# Helix Packing on a GAF Domain: A Worked Example

## The Two Chains

The target is a GAF domain-containing protein from a Thiotrichaceae bacterium, and the binder is an 80-residue minibinder. Both structures and outcomes here are computed predictions, not laboratory measurements.

Target: MLILQEITFLISNQASLQQVFKKSLEGIVKGVGFERAMLSLISPDRSHYSARLVLGERSSLLQDYFNFPINEEHDIFSKVLMEGSELLIEDISEAGWRQVTREDFLEKCGANSLIIASLRLGSKAIGFIYADNGVSHQPISAEQYRGFIQFVAQARLAIQVGAASRR

Starting binder: SEERRRRILERLVELRRALESSSSSSSEELEELYWEMIEVMVEFRYLQEISDSISSEEEREILREIRRFLRELEERRRQQ

In silico complex, binder last:
């Protein structure tokens, strides 16, 4: 996929994290075919996370919504971020998900299904990448899942290479 | 680890000077400063992972400056 080659090139030339993250979201939306993608970053004291980059149809709704204190007990996004995990939610309206999401998510963001994956540096949480098909209401396919993970893997690599290669 | 520590401290000083010299920064300039500080924060977290020689006091000082810097950026954005 051409976008993956562009990310590999950026990493090899020590492009900024912002450049790599922007290209990763582009790969997720334009390459894989998600309607929207978003990157959130954790605050320096690890008390808070907020959306910093968005792409796709009506993606400003994601930017407006994602701005919360860390709460692993009552916020699934906090939990994924802090645990360093990945999560596919096929239907966020189901009662189990309501217990661990902000109750206004469906109203404010408009997506039933979503995928999230953490970004880490060793034991330290950095942020997470999010994608959905909110405008199209299409379920997230296995192909979309695999493509999402591929681009997240490249973003994860950029964090490691950037940090490790500086002397 | 000492080289990375020195580089982080030098970048913090450089970014502080850039923020203070930009009394009426544009939103684009503030966004650039934000991402430059994010790079410093990531490098600092890497240093924390590979080194056990950085003192707790030094860690708190670095984190305090990063937090203060980002807080001031956000305040300037709200004033625009």
């Amino acid at each position: 996929m051409l976008i993956l080659q562009e990310i590999t090139f950026l990493i090899s030339n020590q492009a900024s994290l912002q450049q790599v993250f922007k290209k990763s979201l582009e790969g997720i939306v334009k390459g894989v075919g998600f309607e929207r993608a978003m990157l959130s970053l954790i605050s320096p004291d690890r008390s808070h996370y907020s959306a910093r980059l968005v792409l796709g149809e009506r993606s400003s709704l994601l930017q407006d919504y994602f701005n919360f204190p860390i709460n692993e007990e009552h916020d699934i996004f906090s939990k994924v971020l802090m645990e360093g995990s990945e999560l596919l939610i096929e239907d966020i309206s189901e009662a189990g998900w309501r217990q661990v999401t902000r109750e206004d998510f469906l109203e404010k963001c408009g997506a039933n299904s979503l995928i999230i994956a953490s970004l880490r540096l060793g034991s330290k949480a950095i942020g997470f990448i999010y994608a959905d098909n909110g405008v199209s209401h299409q379920p997230i396919s296995a192909e979309q899942y695999r493509g999402f993970i591929q681009f997240v893997a490249q973003a994860r690599l950029a964090i490691q290479v950037g940090a490790a290669s500086r002397r | 680890s000492e080289e990375r520590r020195r580089r982080i401290l030098e970048r913090l000083v450089e970014l502080r000077r850039a923020l203070e010299s930009s009394s009426s920064s544009s939103s684009e300039e503030l966004e650039e400063l934000y991402w430059e500080m994010i790079e410093v924060m990531v490098e600092f977290r890497y240093l924390q992972e590979i080194s056990d020689s950085i003192s707790s006091e030094e860690e708190r000082e670095i984190l305090r400056e990063i937090r203060r810097f980002l807080r001031e950026l956000e305040e300037r954005r709200r004033q625009q």

## The Site

The predicted site is a mostly nonpolar patch with a charged rim. Target strands supply Leu39, Leu41, Ile42, Leu53, Leu121 and Ile126; target helices add Leu17, Gln18, Phe21, Ala163 and Ala164. Around them lie Arg52, Lys124, Arg167 and the loop holding Pro44 and Asp45.

The binder is a three-helix bundle. Its helix 2 covers the center of the patch, with Trp35 among Gln18, Phe21, Leu41 and Leu53, and Tyr46 against Leu121, Ala163 and Ala164. Helix 1 reaches the target's C-terminal end through Arg4 and Arg7, and helix 3 meets the Pro44 loop.

## The Rim at Arg52

The first step puts leucine in place of the binder's Glu31, on helix 2. The mutant ranks lower than the starting design, which remains the working design. Glu31 forms a salt bridge with the target's Arg52, whereas Leu31 makes only slight contact with Gln18. The likely reason is charge: leucine cannot pair with arginine.

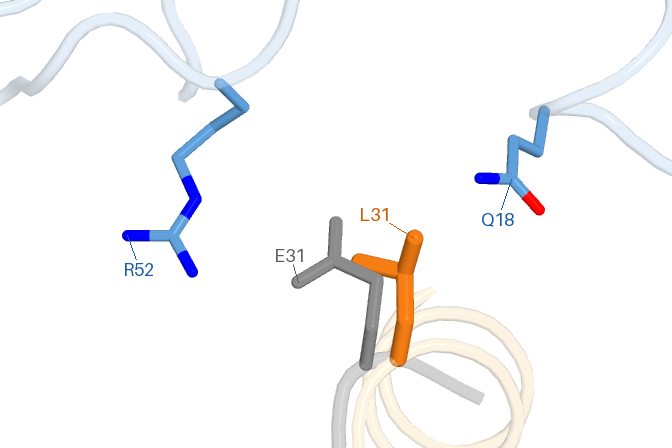
Leucine (orange) in place of the binder's Glu31 (gray), with target residues Gln18 and Arg52 in blue. In every panel, a dashed line is a polar contact in that particular model; the text follows the consensus of the predictions, so the two can differ.

The next step combines three mutations: alanine in place of Val40, glutamate in place of Gln48, and leucine in place of Arg77. Together they are less likely to bind, by the model, and none is kept. Val40 has no steady target contact before or after. Gln48 loses its packing on Lys124, and Arg77, a like charge near Arg52, becomes a leucine that only grazes it. Elsewhere, Arg4 and Arg7 lose some of their hydrogen bonds to the target's backbone. The step cannot say which mutation is responsible.

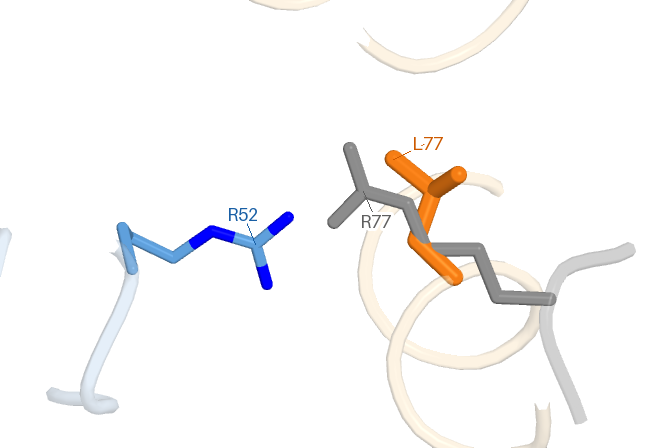
Leucine in place of the binder's Arg77, near target residue Arg52.

Glutamine in place of Arg77, on helix 3, is then tested alone. It scores level with the working design, which stays unchanged. Arg77 sits near Arg52 with the same charge; Gln77 is neutral and touches Arg52 only lightly. Removing the like charge might be expected to help, but any gain is too small to show, perhaps because the contact is so slight.

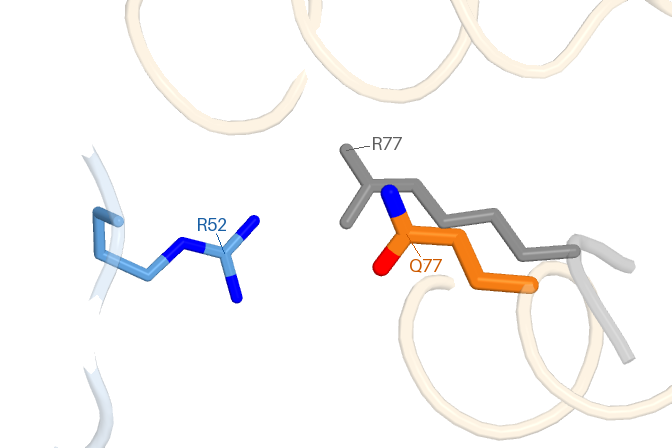
Glutamine in place of the binder's Arg77, near target residue Arg52.

## The Strand Face Under Helix 2

Here valine takes the place of Arg45, on helix 2. It outperforms the working design in silico by a wide margin and is carried forward. Arg45 hydrogen-bonds to the backbone of Ser43, Pro44 and Ala125 and packs on Lys124. Val45 gives up those bonds and packs on Leu121, Lys124 and Ile126. A plausible reason is that a positive charge leaves the neighborhood of Lys124 while a nonpolar side chain meets nonpolar neighbors.

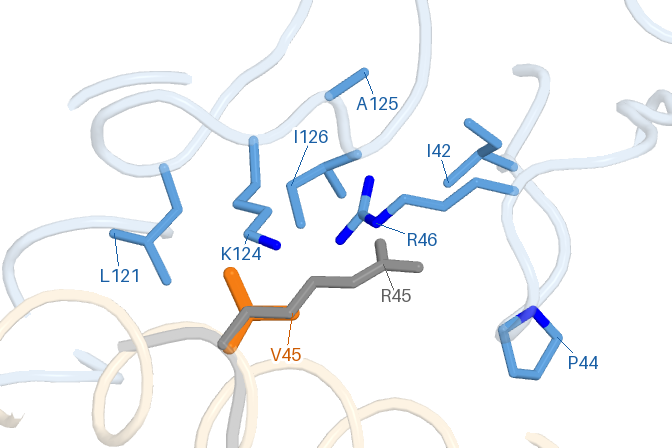
Valine in place of the binder's Arg45, with target residues Ile42, Pro44, Arg46, Leu121, Lys124, Ala125 and Ile126.

Next comes glutamine in place of Trp35, also on helix 2. By the model it is far less likely to bind, so Trp35 stays. The tryptophan packs on Gln18, Phe21, Leu41 and Leu53; with glutamine, the model no longer places the binder reliably, so no new contacts can be read. Glutamine is smaller and polar, and probably fills this largely nonpolar pocket poorly.

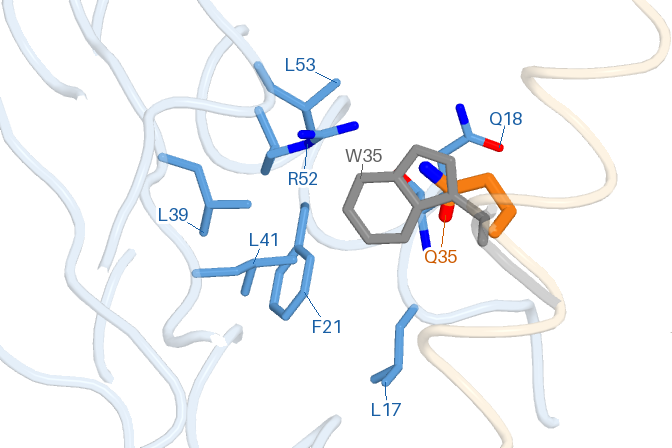
Glutamine in place of the binder's Trp35, with target residues Leu17, Gln18, Phe21, Leu39, Leu41, Arg52 and Leu53.

Isoleucine in place of Tyr46 tests the other end of helix 2. The mutant is strongly inferior by the score and is dropped. Tyr46 packs on Leu121, Ala163 and Ala164; Ile46 keeps the first two but loses Ala164. Arg4, Arg7 and Glu49 each lose a contact as well. Isoleucine's shorter side chain may simply cover too little here.

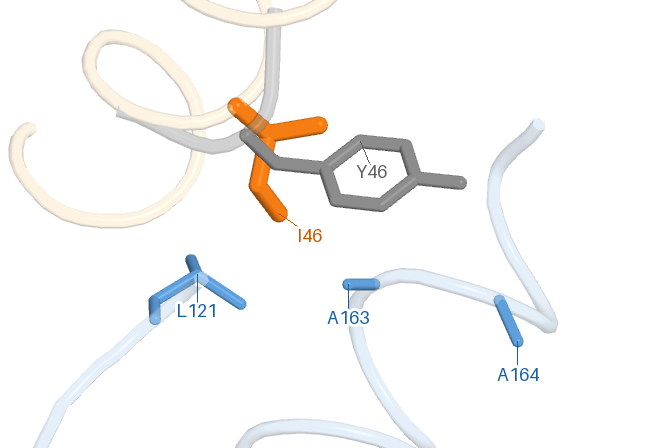
Isoleucine in place of the binder's Tyr46, with target residues Leu121, Ala163 and Ala164.

Isoleucine also replaces Glu43, at the edge of helix 2. This mutation ranks about even with the working design and is not adopted. Glu43 has only a faint contact with Arg167, and Ile43 has equally faint ones with Gly162 and Ala163. With so little touching the target either way, a small effect is unsurprising.

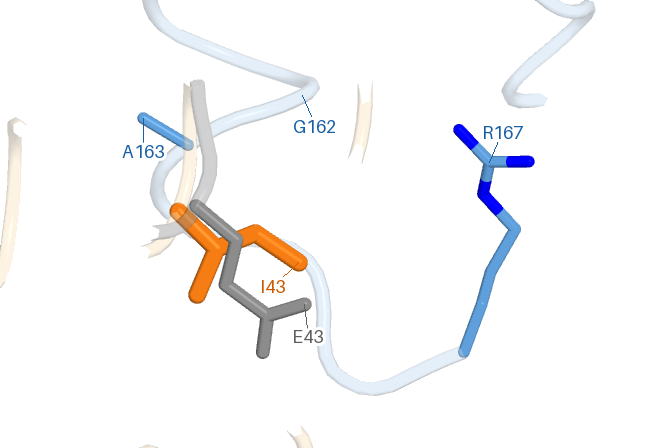
Isoleucine in place of the binder's Glu43, with target residues Gly162, Ala163 and Arg167.

The following step joins histidine in place of Val45, glutamine in place of Glu49, and valine in place of Leu70. The score hardly moves, and the working design stands. His45 keeps the packing on Lys124 and hydrogen-bonds to Arg46, but loses Leu121 and Ile126. Gln49 loses Glu49's hydrogen bonds to Ser123, while Val70 still packs on Pro44. Gains and losses may offset one another, though the combination cannot show how.

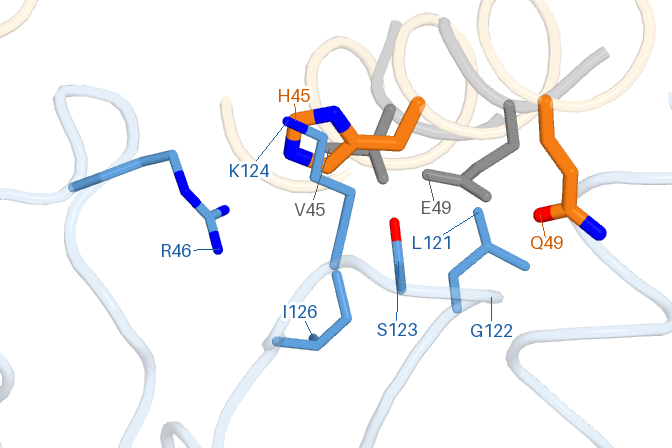
Histidine in place of the binder's Val45 and glutamine in place of Glu49, with target residues Arg46, Leu121, Gly122, Ser123, Lys124 and Ile126.

## The Pro44 Loop and Helix 1

Phenylalanine now replaces Met41, on the part of helix 2 nearest Pro44. The mutant ranks higher and becomes the working design. Met41 packs on Pro44 alone; Phe41 packs on both Pro44 and Ile42. The larger, aromatic side chain probably covers more of this nonpolar spot.

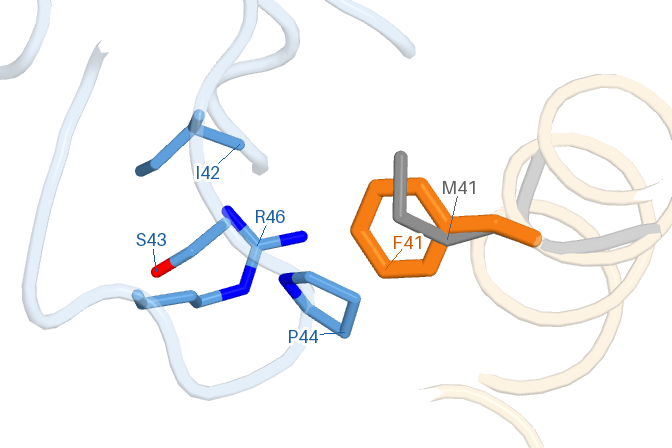
Phenylalanine in place of the binder's Met41, with target residues Ile42, Ser43, Pro44 and Arg46.

Three mutations follow together: tryptophan in place of Arg7, isoleucine in place of Tyr34, and tyrosine in place of Phe41. The trio underperforms badly in silico and is rejected. Trp7 loses Arg7's hydrogen bond to the backbone of Arg167, and Ile34 loses both Tyr34's hydrogen bond to Arg52 and its packing on Leu41. Tyr41 gains a hydrogen bond to Arg46 but no longer packs on Ile42. Several polar contacts vanish at once, and the blame cannot be divided among the three.

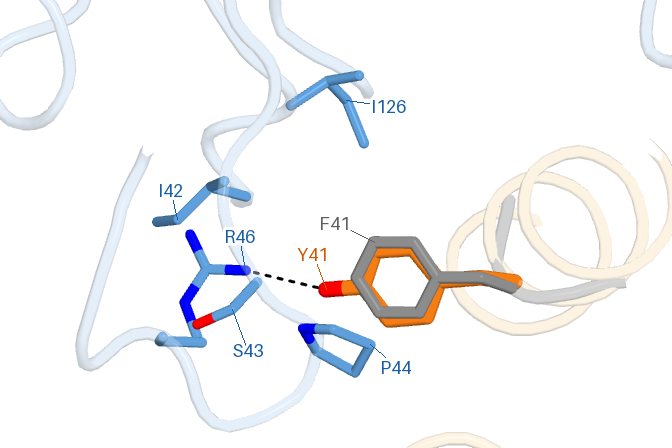
Tyrosine in place of the binder's Phe41, with target residues Ile42, Ser43, Pro44, Arg46 and Ile126.

Isoleucine in place of Leu12, on helix 1, is a mutation away from the interface. It makes no clear difference to the score, and Leu12 is retained. Neither side chain has a steady target contact, and both are nonpolar and similar in size.

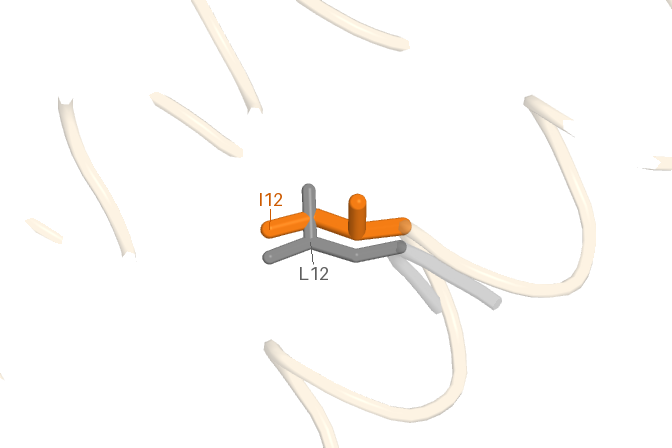
Isoleucine in place of the binder's Leu12, with no target residue close enough to be drawn.

## The Helix at Ala163 and the Trp35 Pocket

This step makes serine of Leu30, arginine of Tyr46 and valine of Ile62. The result is on a par with the working design, which is kept. Positions 30 and 62 have no steady target contact. Arg46 of the binder still packs on Leu121 and hydrogen-bonds to the backbone of Ile159 and Gln160, though the alanine contacts go. Arginine's long, polar side chain may make up for the lost packing, but the other two mutations blur the reading.

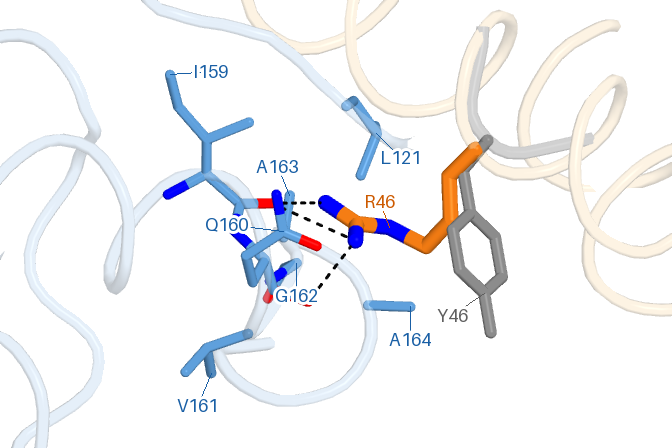
Arginine in place of the binder's Tyr46, with target residues Leu121, Ile159, Gln160, Val161, Gly162, Ala163 and Ala164.

Another trio sets leucine in place of Arg4, tyrosine in place of Trp35, and methionine in place of Glu39. It is much less likely to bind, by the model, and goes no further. Leu4 loses the hydrogen bonds to the backbone of Ala163 and Ala164. Tyr35 still packs on Gln18 and Phe21, but not on Leu41 or Leu53. Met39 gives up a hydrogen bond to the backbone of Leu17 and packs on Gly162 and Arg166 instead. Tyrosine's smaller size may explain the lost pocket contacts, but the drop in rank belongs to the group.

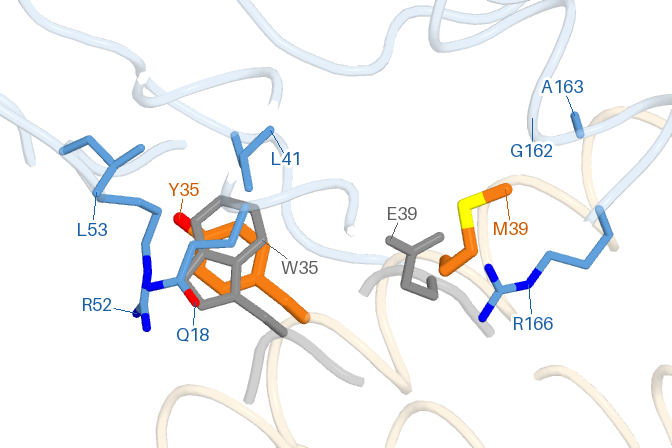
Tyrosine in place of the binder's Trp35 and methionine in place of Glu39, with target residues Gln18, Leu41, Arg52, Leu53, Gly162, Ala163 and Arg166.

## The Loop at Asp45

Now leucine replaces Ser25, glutamine replaces Arg67, and leucine replaces Arg77. The combination is superior by the score, and all three mutations are carried forward. Position 25 lies in a binder loop without steady target contact. On helix 3, Arg67 has a salt bridge with Asp45; Gln67 exchanges it for hydrogen bonds to that residue's side chain and backbone, and still packs on Pro44. Leu77 removes the like charge near Arg52. The contacts do not single out the source of the gain.

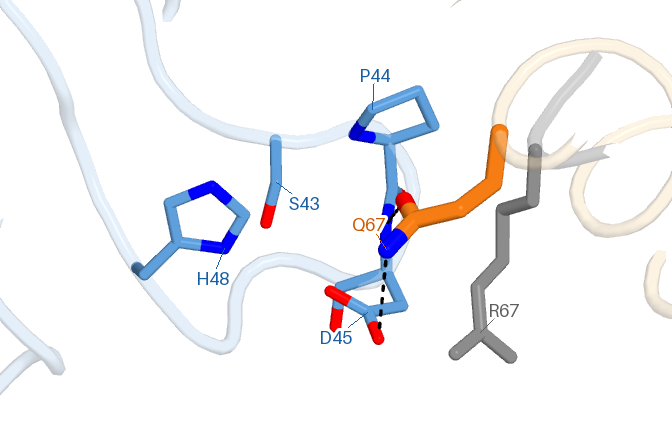
Glutamine in place of the binder's Arg67, with target residues Ser43, Pro44, Asp45 and His48.

## Helix 2 from End to End

Threonine in place of Val42 tests the middle of helix 2. It matches the working design in rank and is not taken up. Val42 packs on Leu17, Ile126 and Ala163; Thr42 stays near all three, and near Leu121, but more loosely. The two side chains are close in size, which may be why the change costs little.

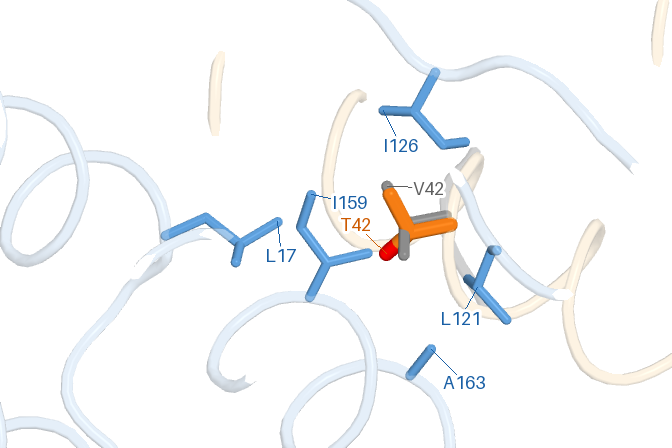
Threonine in place of the binder's Val42, with target residues Leu17, Leu121, Ile126, Ile159 and Ala163.

Tryptophan in place of Tyr46 returns to the Ala163 end. Its rank is essentially unchanged, so Tyr46 remains. Trp46 packs on Leu121 and Ala163 but not Ala164, while Glu39 gains a salt bridge with Arg166. Another large aromatic side chain appears able to fill the same role.

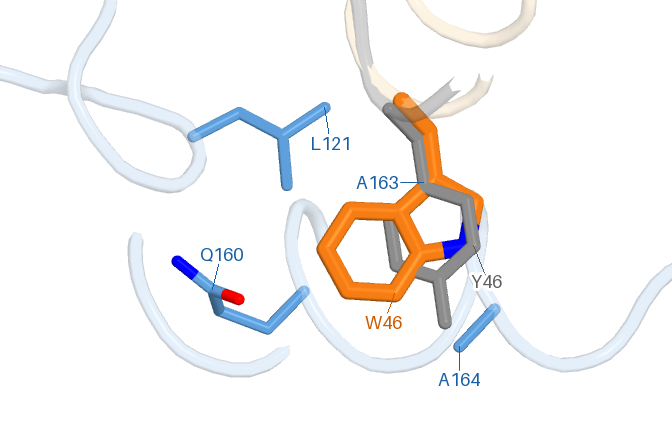
Tryptophan in place of the binder's Tyr46, with target residues Leu121, Gln160, Ala163 and Ala164.

Finally, serine replaces Trp35, tyrosine replaces Glu49, and asparagine replaces Gln67. This set ranks far lower, and the working design survives intact. Trp35 had filled its pocket, Glu49 had hydrogen-bonded to Ser123, and Gln67 to Asp45. The model finds no dependable placement for the mutant, so its contacts cannot be compared. Serine is far too small to replace tryptophan's packing, though the other two mutations may contribute.

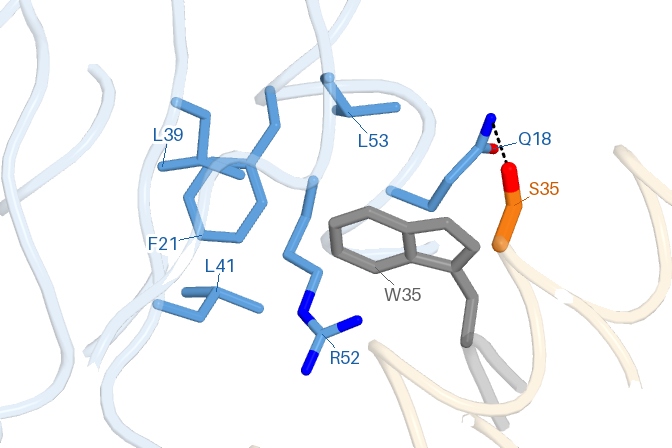
Serine in place of the binder's Trp35, with target residues Gln18, Phe21, Leu39, Leu41, Arg52 and Leu53.

## The Finished Interface

The best design carries Leu25, Phe41, Val45, Gln67 and Leu77, and is predicted to be far more likely to bind than the starting one.

Final binder: SEERRRRILERLVELRRALESSSSLSSEELEELYWEMIEVFVEFVYLQEISDSISSEEEREILREIQRFLRELEERLRQQ

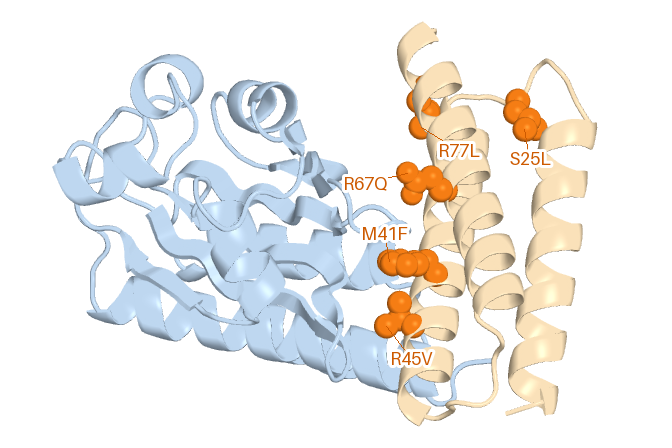
The whole final complex, with the target in pale blue, the binder in pale orange, and the side chains that differ from the start as orange spheres.

## What This Target Wants from a Binder

The predictions favor a nonpolar helix laid across the strands, with polar side chains at its rim. Position 35 matters most clearly: tryptophan suits the pocket of Phe21, Leu41 and Leu53, glutamine alone is heavily penalized, and the sets containing tyrosine or serine also fall far. Position 46 favors a long or large side chain; tyrosine and tryptophan rank alike, arginine is tolerated in a combination, and isoleucine is not enough.

Beside Lys124, position 45 favors valine over arginine, and histidine holds level only as part of a group. At position 41, phenylalanine outranks methionine against Ile42 and Pro44, while tyrosine is tested only within a failing set. Position 42 accepts valine or threonine.

At the rim, an acid able to pair with Arg52 looks useful: losing Glu31 costs rank in the starting design, and Glu74 makes that salt bridge in the final model. Glutamine at position 67 suits Asp45, but its own share of the gain is unknown. Arg4, Arg7, Tyr34, Glu39 and Glu49 make polar contacts worth keeping as a precaution, since they are changed only in groups. What the predictions most advise against is shrinking Trp35, shortening Tyr46 to isoleucine, or returning arginine to position 45.